# Mutating a minibinder against a four-helix bundle protein

The target was a four-helix bundle protein from Pseudomonadota.

Target sequence: MTQKIRDHKDLEVWKKGKTLVKEIYLITAQFPPTEKYNLSSQMQRAAISIPANIAEGYMRASRKEYLQFLAIASGSASELETLIIIAAELGFIKPAQTIILSKTADDLRRMLFGLRQKLAQTPKPNTQNPIAA

Starting binder: MTAKELIDKLLELASEFGGFDEDEAEERRKLIKKASKQIGAGDLEIYQIALFAVLDLLDENDVLNKDVFKKIFKIVREYRKSR

Predicted starting complex, target first:
Amino acid sequence: MTQKIRDHKDLEVWKKGKTLVKEIYLITAQFPPTEKYNLSSQMQRAAISIPANIAEGYMRASRKEYLQFLAIASGSASELETLIIIAAELGFIKPAQTIILSKTADDLRRMLFGLRQKLAQTPKPNTQNPIAA
Amino acid sequence: MTAKELIDKLLELASEFGGFDEDEAEERRKLIKKASKQIGAGDLEIYQIALFAVLDLLDENDVLNKDVFKKIFKIVREYRKSR
Repeated sequence: MTQKIRDHKDLEVWKKGKTLVKEIYLITAQFPPTEKYNLSSQMQRAAISIPANIAEGYMRASRKEYLQFLAIASGSASELETLIIIAAELGFIKPAQTIILSKTADDLRRMLFGLRQKLAQTPKPNTQNPIAA
Repeated sequence: MTAKELIDKLLELASEFGGFDEDEAEERRKLIKKASKQIGAGDLEIYQIALFAVLDLLDENDVLNKDVFKKIFKIVREYRKSR
């Protein structure tokens, strides 16, 4: 019944991105109300973009398209890491939480980099999914 | 297709795979709406939030697989084409 998608590296990076989204929503809920439509929303958008782009790229028929979506996800992870640092400097995130969140974002960037490198080195025109498109 | 129609179609499709009850699905519908309003989401962010919430629901209930992904993305492609 269950296909082994969940055992692939693509799924692992997606699951890590998913966890980060939940953590960002929880932490930004505690930011001052004046940041609701500013720093909080920017962090939330960057966080959601990570797993969303991984999933969308995974279902593309073209390896080139998949790499493009993974690049977007990687850029969003970098943006989020910067925003976490800014929020910490403003006193919105405690130091211990900042370390954990920053490590998670950094781990995601490293995992995305490794996945992108592996895909860029694959010579065959294969896909991660049935070509159902 | 509207964002509401997208969310309805995604949750309807997800219910066909089982593994969760209607309370869990309704919680996710409310989460999508709350998160979308919080960030002032346009069409792009709304579908990303909906996609995240539905895939998370399926993964949490151990019914997510390649075939399910394919069906989910058929609906997402229809939504994006209608923009």

All structures and binding effects here were predicted from computer models, not measured.

## Round 1: I49W+R77Y

Binder I49, in helix 3, rested against target I48, while R77, in helix 4, had no stable partner. I49W+R77Y was predicted to weaken binding sharply and was dropped. The variant could not be placed reliably on the target. Tryptophan may have crowded the spot that suited isoleucine, but neither mutation was tested alone.

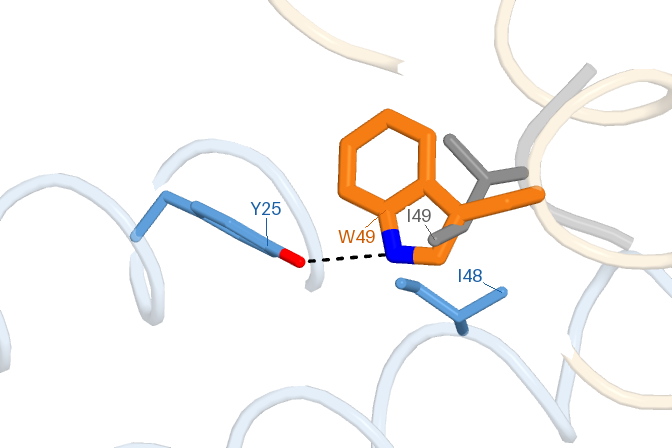
I49W beside target Y25 and I48, with the old side chain gray, the new one orange and target residues blue. Only one of the repeated predictions is pictured each time, with dashes for its possible hydrogen bonds; a bond that most other predictions lack is treated as absent in the text.

## Round 2: E45R+L51W

In binder helix 3, E45 lay against target R45, and L51 grazed target A52 and A55. Predicted engagement of the target fell steeply, and the baseline stayed. No dependable pose emerged. Facing one arginine with another could have caused repulsion, and tryptophan may have been too bulky.

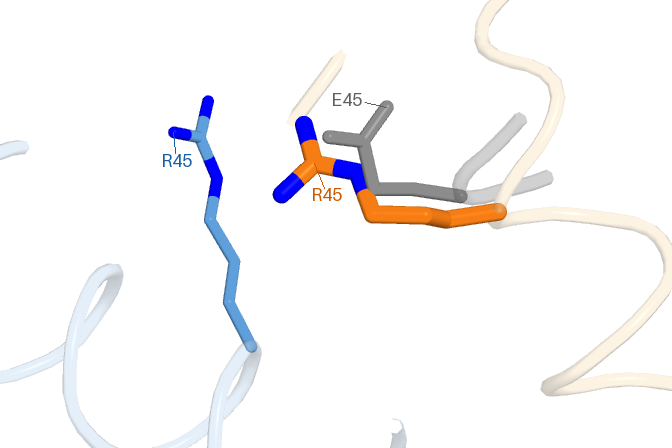
E45R beside target R45.

## Round 3: K37V+E45W+D59F+L64Y

Binder K37 brushed target Y37, and E45 met target R45. Binder D59 formed salt bridges with target K15 and K18 and, like loop residue L64, touched target W14. The mutated sequence was predicted to bind far more loosely and was discarded. Its placement was uncertain; removing two acids from beside positive target residues was one plausible cost.

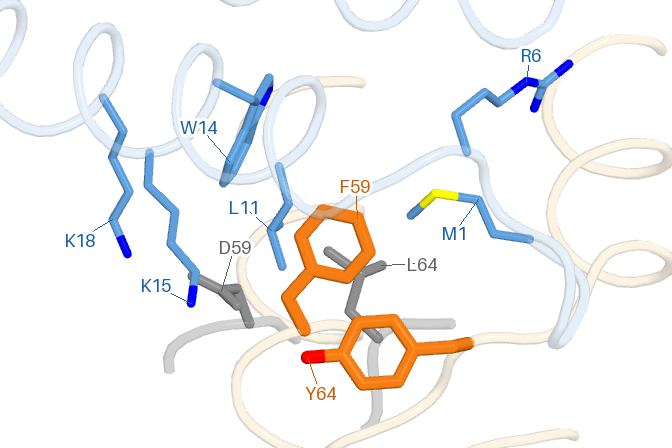
D59F+L64Y near target L11, W14, K15 and K18.

## Round 4: Q48V+R77M

Binder Q48 sat against target A52, and R77 lacked a steady contact. The prediction for Q48V+R77M was much worse than the baseline, which remained. Without a trustworthy pose the cause was unclear, although valine is shorter than glutamine and less suited to a helix.

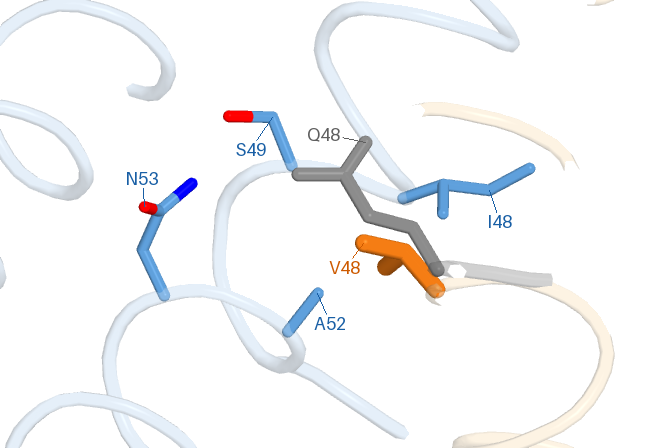
Q48V laid onto the earlier design's pose, near target I48, S49, A52 and N53.

## Round 5: E12N+G40N+Y47K+Q48A

Binder E12 and G40 had no steady contacts, Y47 hydrogen-bonded to target E56, and Q48 touched target A52. Together the mutations lowered predicted affinity and were set aside. The complex could not be modelled with confidence. Replacing the two contacting side chains seemed the likeliest cause.

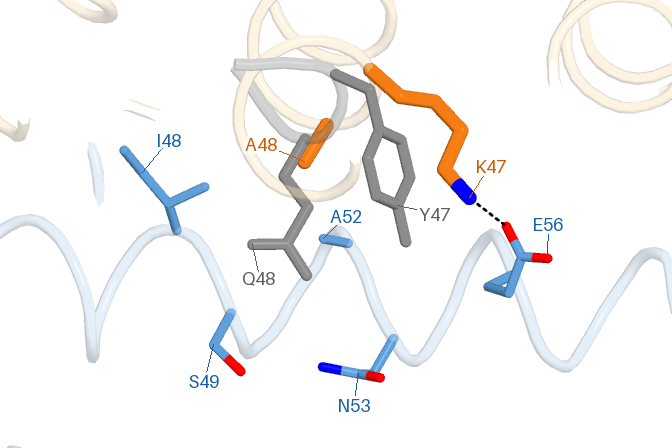
Q48A+Y47K near target S49, A52, N53 and E56.

## Round 6: A35M

Binder A35, in helix 2, touched target Y25. A35M was predicted to strengthen binding greatly and became the baseline. Methionine kept that contact, and binder Q38 now also leaned on target Y25. The long, flexible, nonpolar side chain probably covered the aromatic ring better than alanine's methyl group could.

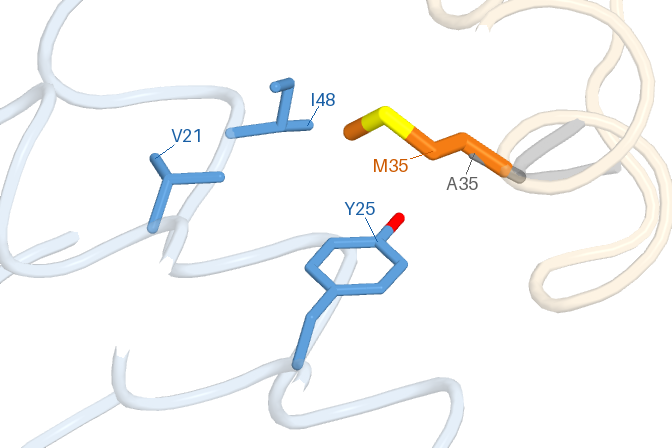
A35M beside target V21, Y25 and I48.

## Round 7: Q38S+F73L

Binder Q38 lay against target Y25, and F73, in helix 4, against target M59. Modelled engagement intensified, and both mutations were carried forward.

Binder S38 hydrogen-bonded to target Q44, and L73 reached target A55, E56 and M59. Elsewhere, binder M35 gained a backbone hydrogen bond with target Y25, F69 met target W14, and R77 approached the like-charged target R60. The smaller side chains may have let the helices settle better, though the credit could not be divided.

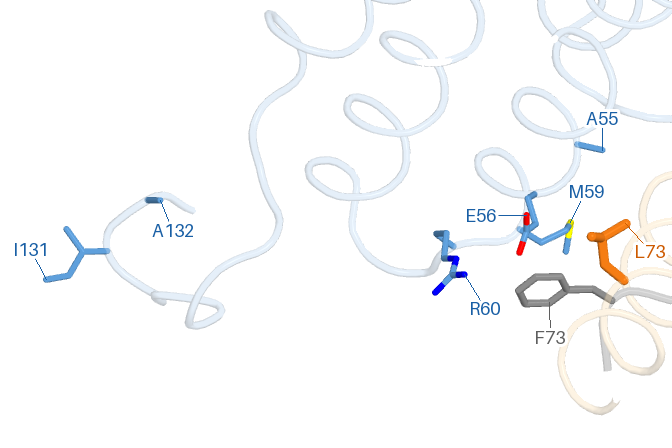
F73L near target A55, E56, M59 and R60.

## Round 8: K4E

Binder K4, in helix 1, had no lasting contact with the target. The sequence containing K4E was predicted to bind about as tightly as before and was not adopted. Glutamate found no partner either, probably explaining why the charge reversal mattered little.

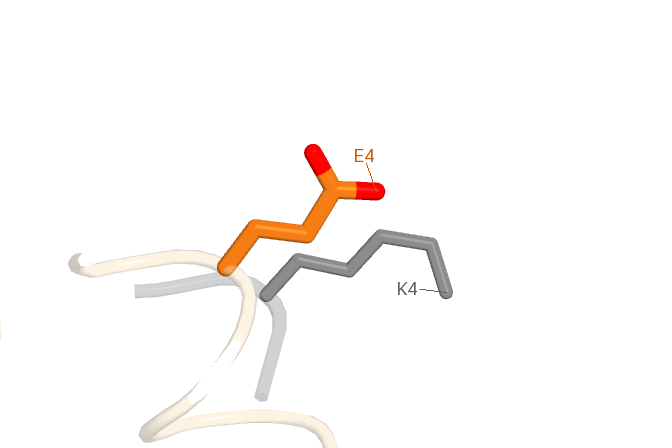
K4E, with no target residue close enough to be drawn.

## Round 9: E12N+A53I+L55F+V76L

Binder L55, in helix 3, touched target W14, while E12, A53 and V76 made no steady contacts. The prediction improved, and all four mutations entered the baseline.

Binder F55 spread across target L11, W14, A55, Y58 and M59, a largely hydrophobic patch suited to an aromatic ring. Binder L76 skimmed target E56 and M59, while N12 and I53 stayed out of contact. Binder Y47 and L51 gained packing against target E56, and Q48 against target S49, although contacts with target K22 were lost. Phenylalanine looked like the main contributor.

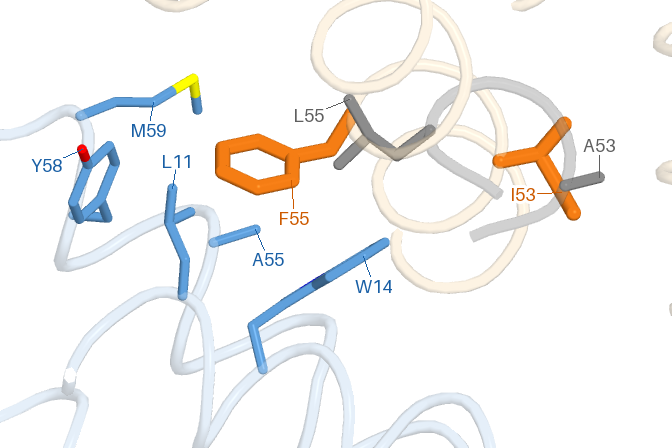
L55F+A53I, with target L11, W14, A55, Y58 and M59.

## Round 10: F55L

Binder F55 covered the patch around target W14, Y58 and M59. Restoring leucine lowered predicted affinity, so F55 stayed. Leucine reached only target W14, and binder M35, Q48 and L51 also lost contacts. Binder D59 regained salt bridges to target K15 and K18, apparently without compensating. This single reversal isolated the value of the larger ring.

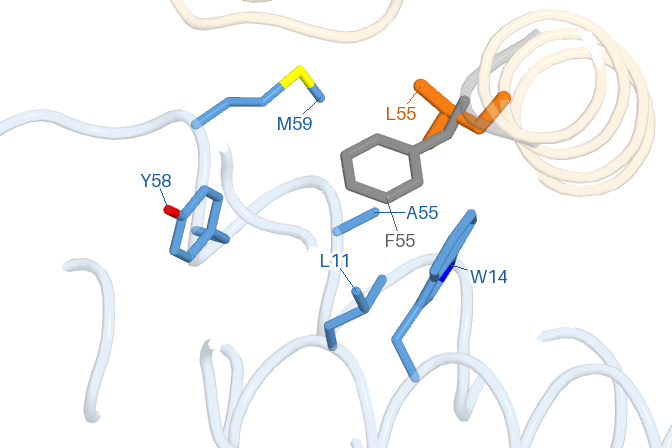
F55L beside target L11, W14, A55, Y58 and M59.

## Round 11: N65E+L73A

Binder loop residue N65 had no stable partner, while L73 pressed against target M59 and R60. The pair was predicted to weaken binding and was not kept. Binder E65 only brushed target Q3, and A73 hardly reached target M59. Alanine was probably too short to replace leucine's packing.

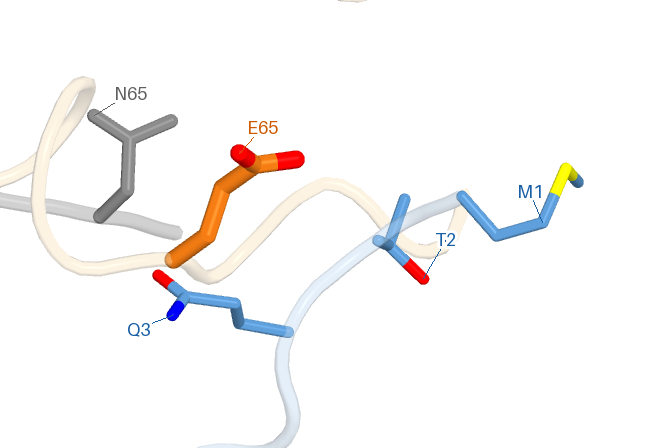
N65E near target M1, T2 and Q3.

## Round 12: F69Y

Binder F69, in helix 4, rested on target Y58 and M59. Predicted engagement persisted essentially unchanged, and the baseline kept phenylalanine. Tyrosine made the same contacts, suggesting that the ring did the work and the hydroxyl added little. A new salt bridge from binder E60 to target K18 brought no evident gain.

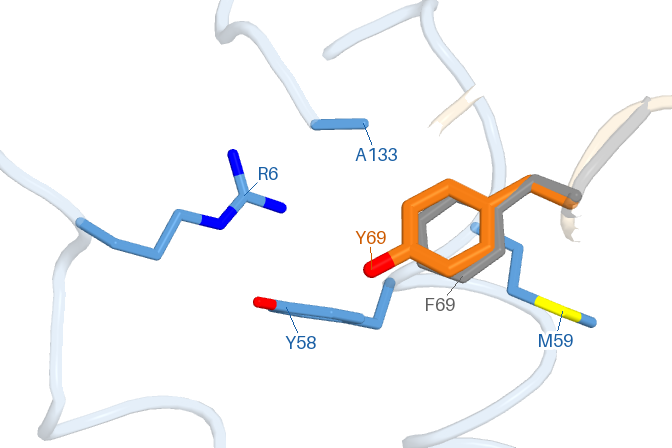
F69Y near target R6, Y58 and M59.

## Round 13: Q48M+F52Y+N65V+F69S

Binder Q48 touched target S49 and A52, and F52 met target W14, K18, V21 and P51. Binder N65 was free, and F69 contacted target Y58 and M59. This sequence was predicted to bind far more loosely and was dropped.

Binder M48 kept its partners and V65 gained target I5 and Y58. However, binder Y52 lost target W14, S69 lost target Y58, and F55 lost target L11. Poorer aromatic packing probably outweighed the new contacts.

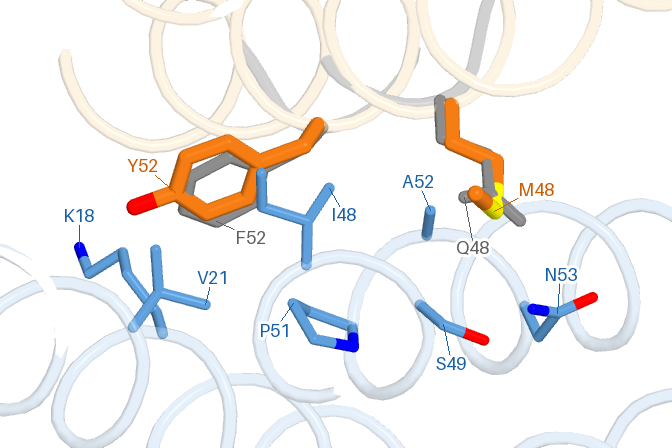
F52Y+Q48M near target K18, V21, S49, P51 and A52.

## Round 14: L51R+D59Q

Binder L51 lay against target E56 and M59, while D59 only skimmed target L11, W14 and K15. The prediction was much worse, and the baseline stood. No reliable pose was found. Although arginine might pair with target E56, position 51 may have lacked room for it; D59Q could also have contributed.

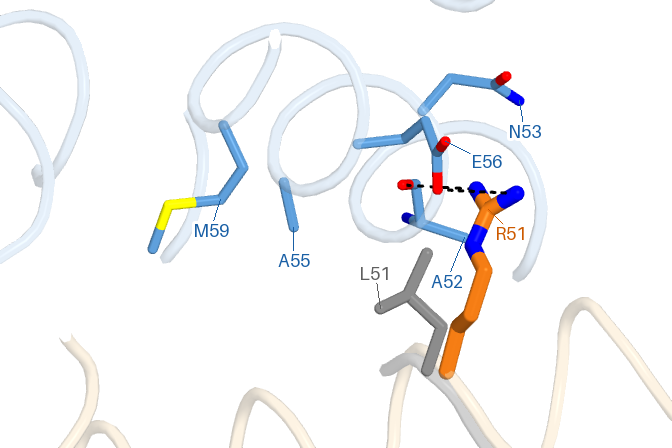
L51R near target A52, A55, E56 and M59.

## Round 15: S38T+K66R

Binder S38 touched target Y25 and hydrogen-bonded to target Q44, while K66 had no steady partner. The mutations sharply lowered predicted affinity and were discarded.

Binder T38 lost that hydrogen bond and made only glancing contacts, while R66 reached target I131. Binder M35 also lost its backbone hydrogen bond with target Y25, and Q48 and L51 lost packing. Threonine's extra methyl may have unseated helix 2, at a cost that salt bridges gained with target K18 and K22 did not offset.

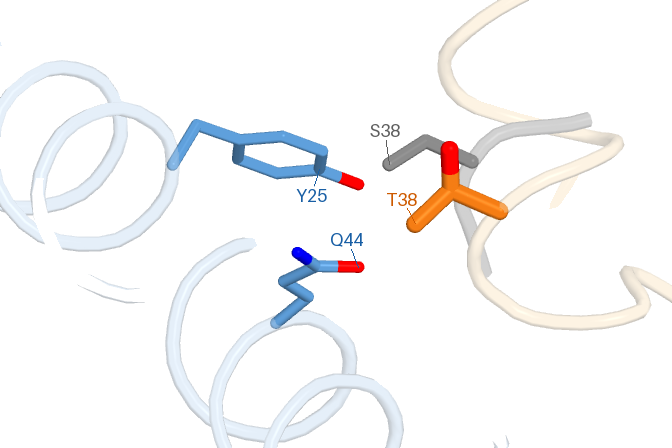
S38T beside target Y25 and Q44.

## Round 16: I39W+Q48L

Binder I39 nestled against target S41, Q44 and R45, with a backbone hydrogen bond to the last. Binder Q48 touched target S49 and A52. The pair was predicted to weaken binding greatly and was not retained. The pose became uncertain, perhaps because tryptophan overfilled isoleucine's niche or leucine lacked glutamine's polar tip.

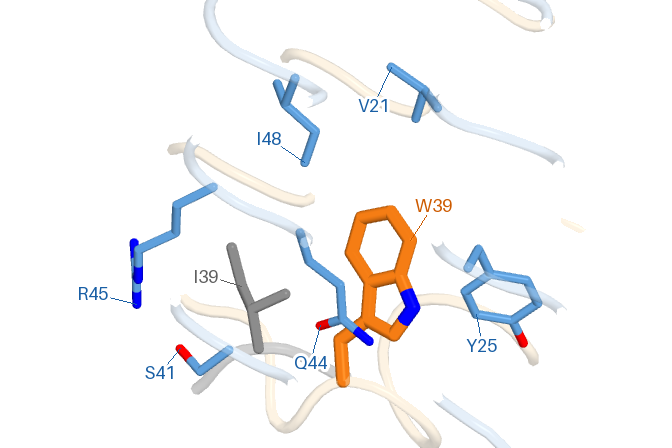
I39W near target S41, Q44, R45 and I48.

## Round 17: I49K+L51I+L64I+L76K

Binder I49 contacted target I48, and L51 met target E56 and M59. Binder L64 grazed target L11, and L76 grazed target E56 and M59. Predicted engagement waned steeply, leaving the baseline in place. No convincing placement emerged. Putting charged lysine against the hydrophobic target I48 was one plausible cause among the four.

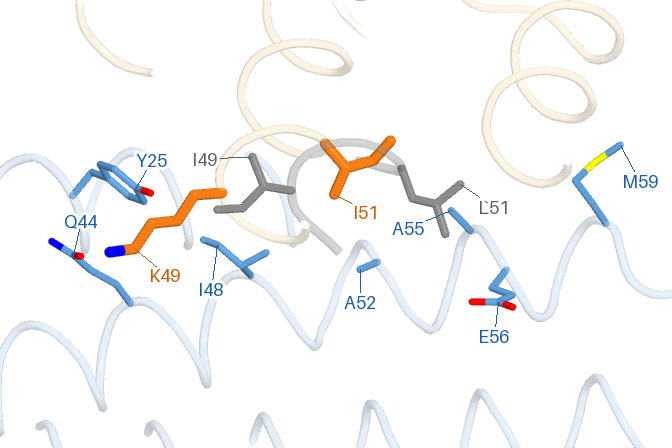
I49K+L51I near target I48, A52, A55, E56 and M59.

## Round 18: L13V+R77D

Neither binder L13, in helix 1, nor R77, in helix 4, held a steady target contact. The sequence containing L13V+R77D was predicted to bind more tightly and became the baseline. Binder D77 formed a salt bridge with target R60, and L64 settled onto target L11, while V13 remained out of contact. The complementary charge was the likely benefit, although it was not tested alone.

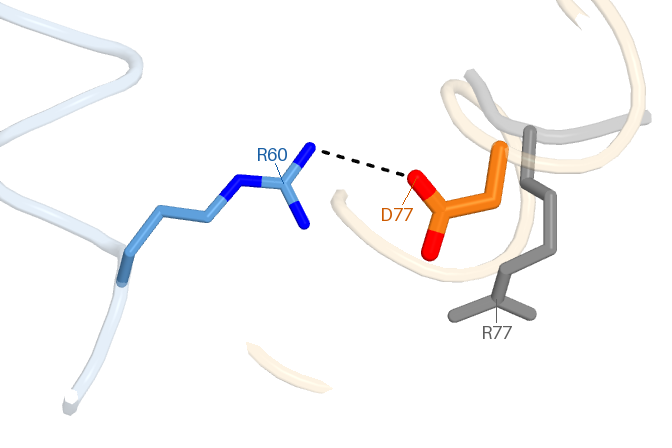
R77D beside target R60.

## The final design and what the target favors

The best design carried E12N+L13V+A35M+Q38S+A53I+L55F+F73L+V76L+R77D. It had a confidently modelled interface and was predicted to bind far better than the starting binder.

Final binder: MTAKELIDKLLNVASEFGGFDEDEAEERRKLIKKMSKSIGAGDLEIYQIALFIVFDLLDENDVLNKDVFKKILKILDEYRKSR

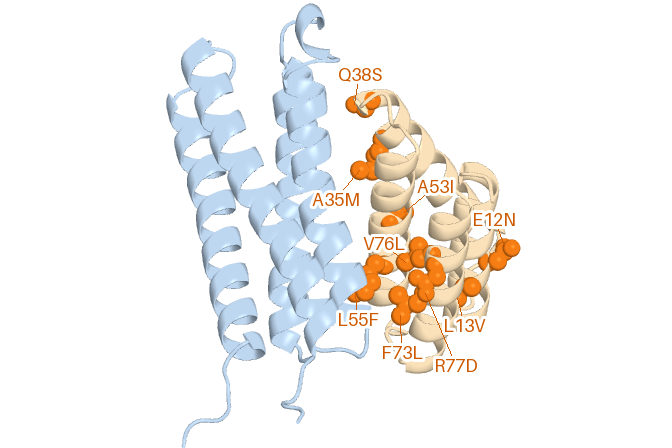
The final complex, with the target pale blue, the binder pale orange and side chains that differ from the start as orange spheres.

The predictions favored well-fitted hydrophobic side chains. Single mutations gave the firmest evidence: binder M35 against target Y25, and binder F55 across target L11, W14, Y58 and M59. The best design also used binder I39 against target Q44 and R45, I49 against target I48, F52 near target W14 and V21, and L51 near target E56. Beside target M59, it had leucine at binder position 73 and phenylalanine at 69, where tyrosine served about equally well.

Polar contacts complemented that packing. Binder S38 and Y47 hydrogen-bonded to target Q44 and E56, respectively. Binder acids E45, D56 and D77 paired with target R45, K18 and R60, and binder R80 with target E56.

The predictions disfavored shrinking binder F55, and extra salt bridges did not rescue variants that lost packing. More tentatively, because these mutations came in groups, they argued against tryptophan at binder positions 39, 49 or 51, positive charge at 45, 49 or 51, threonine at 38, very small residues at 69 or 73, and replacing Q48.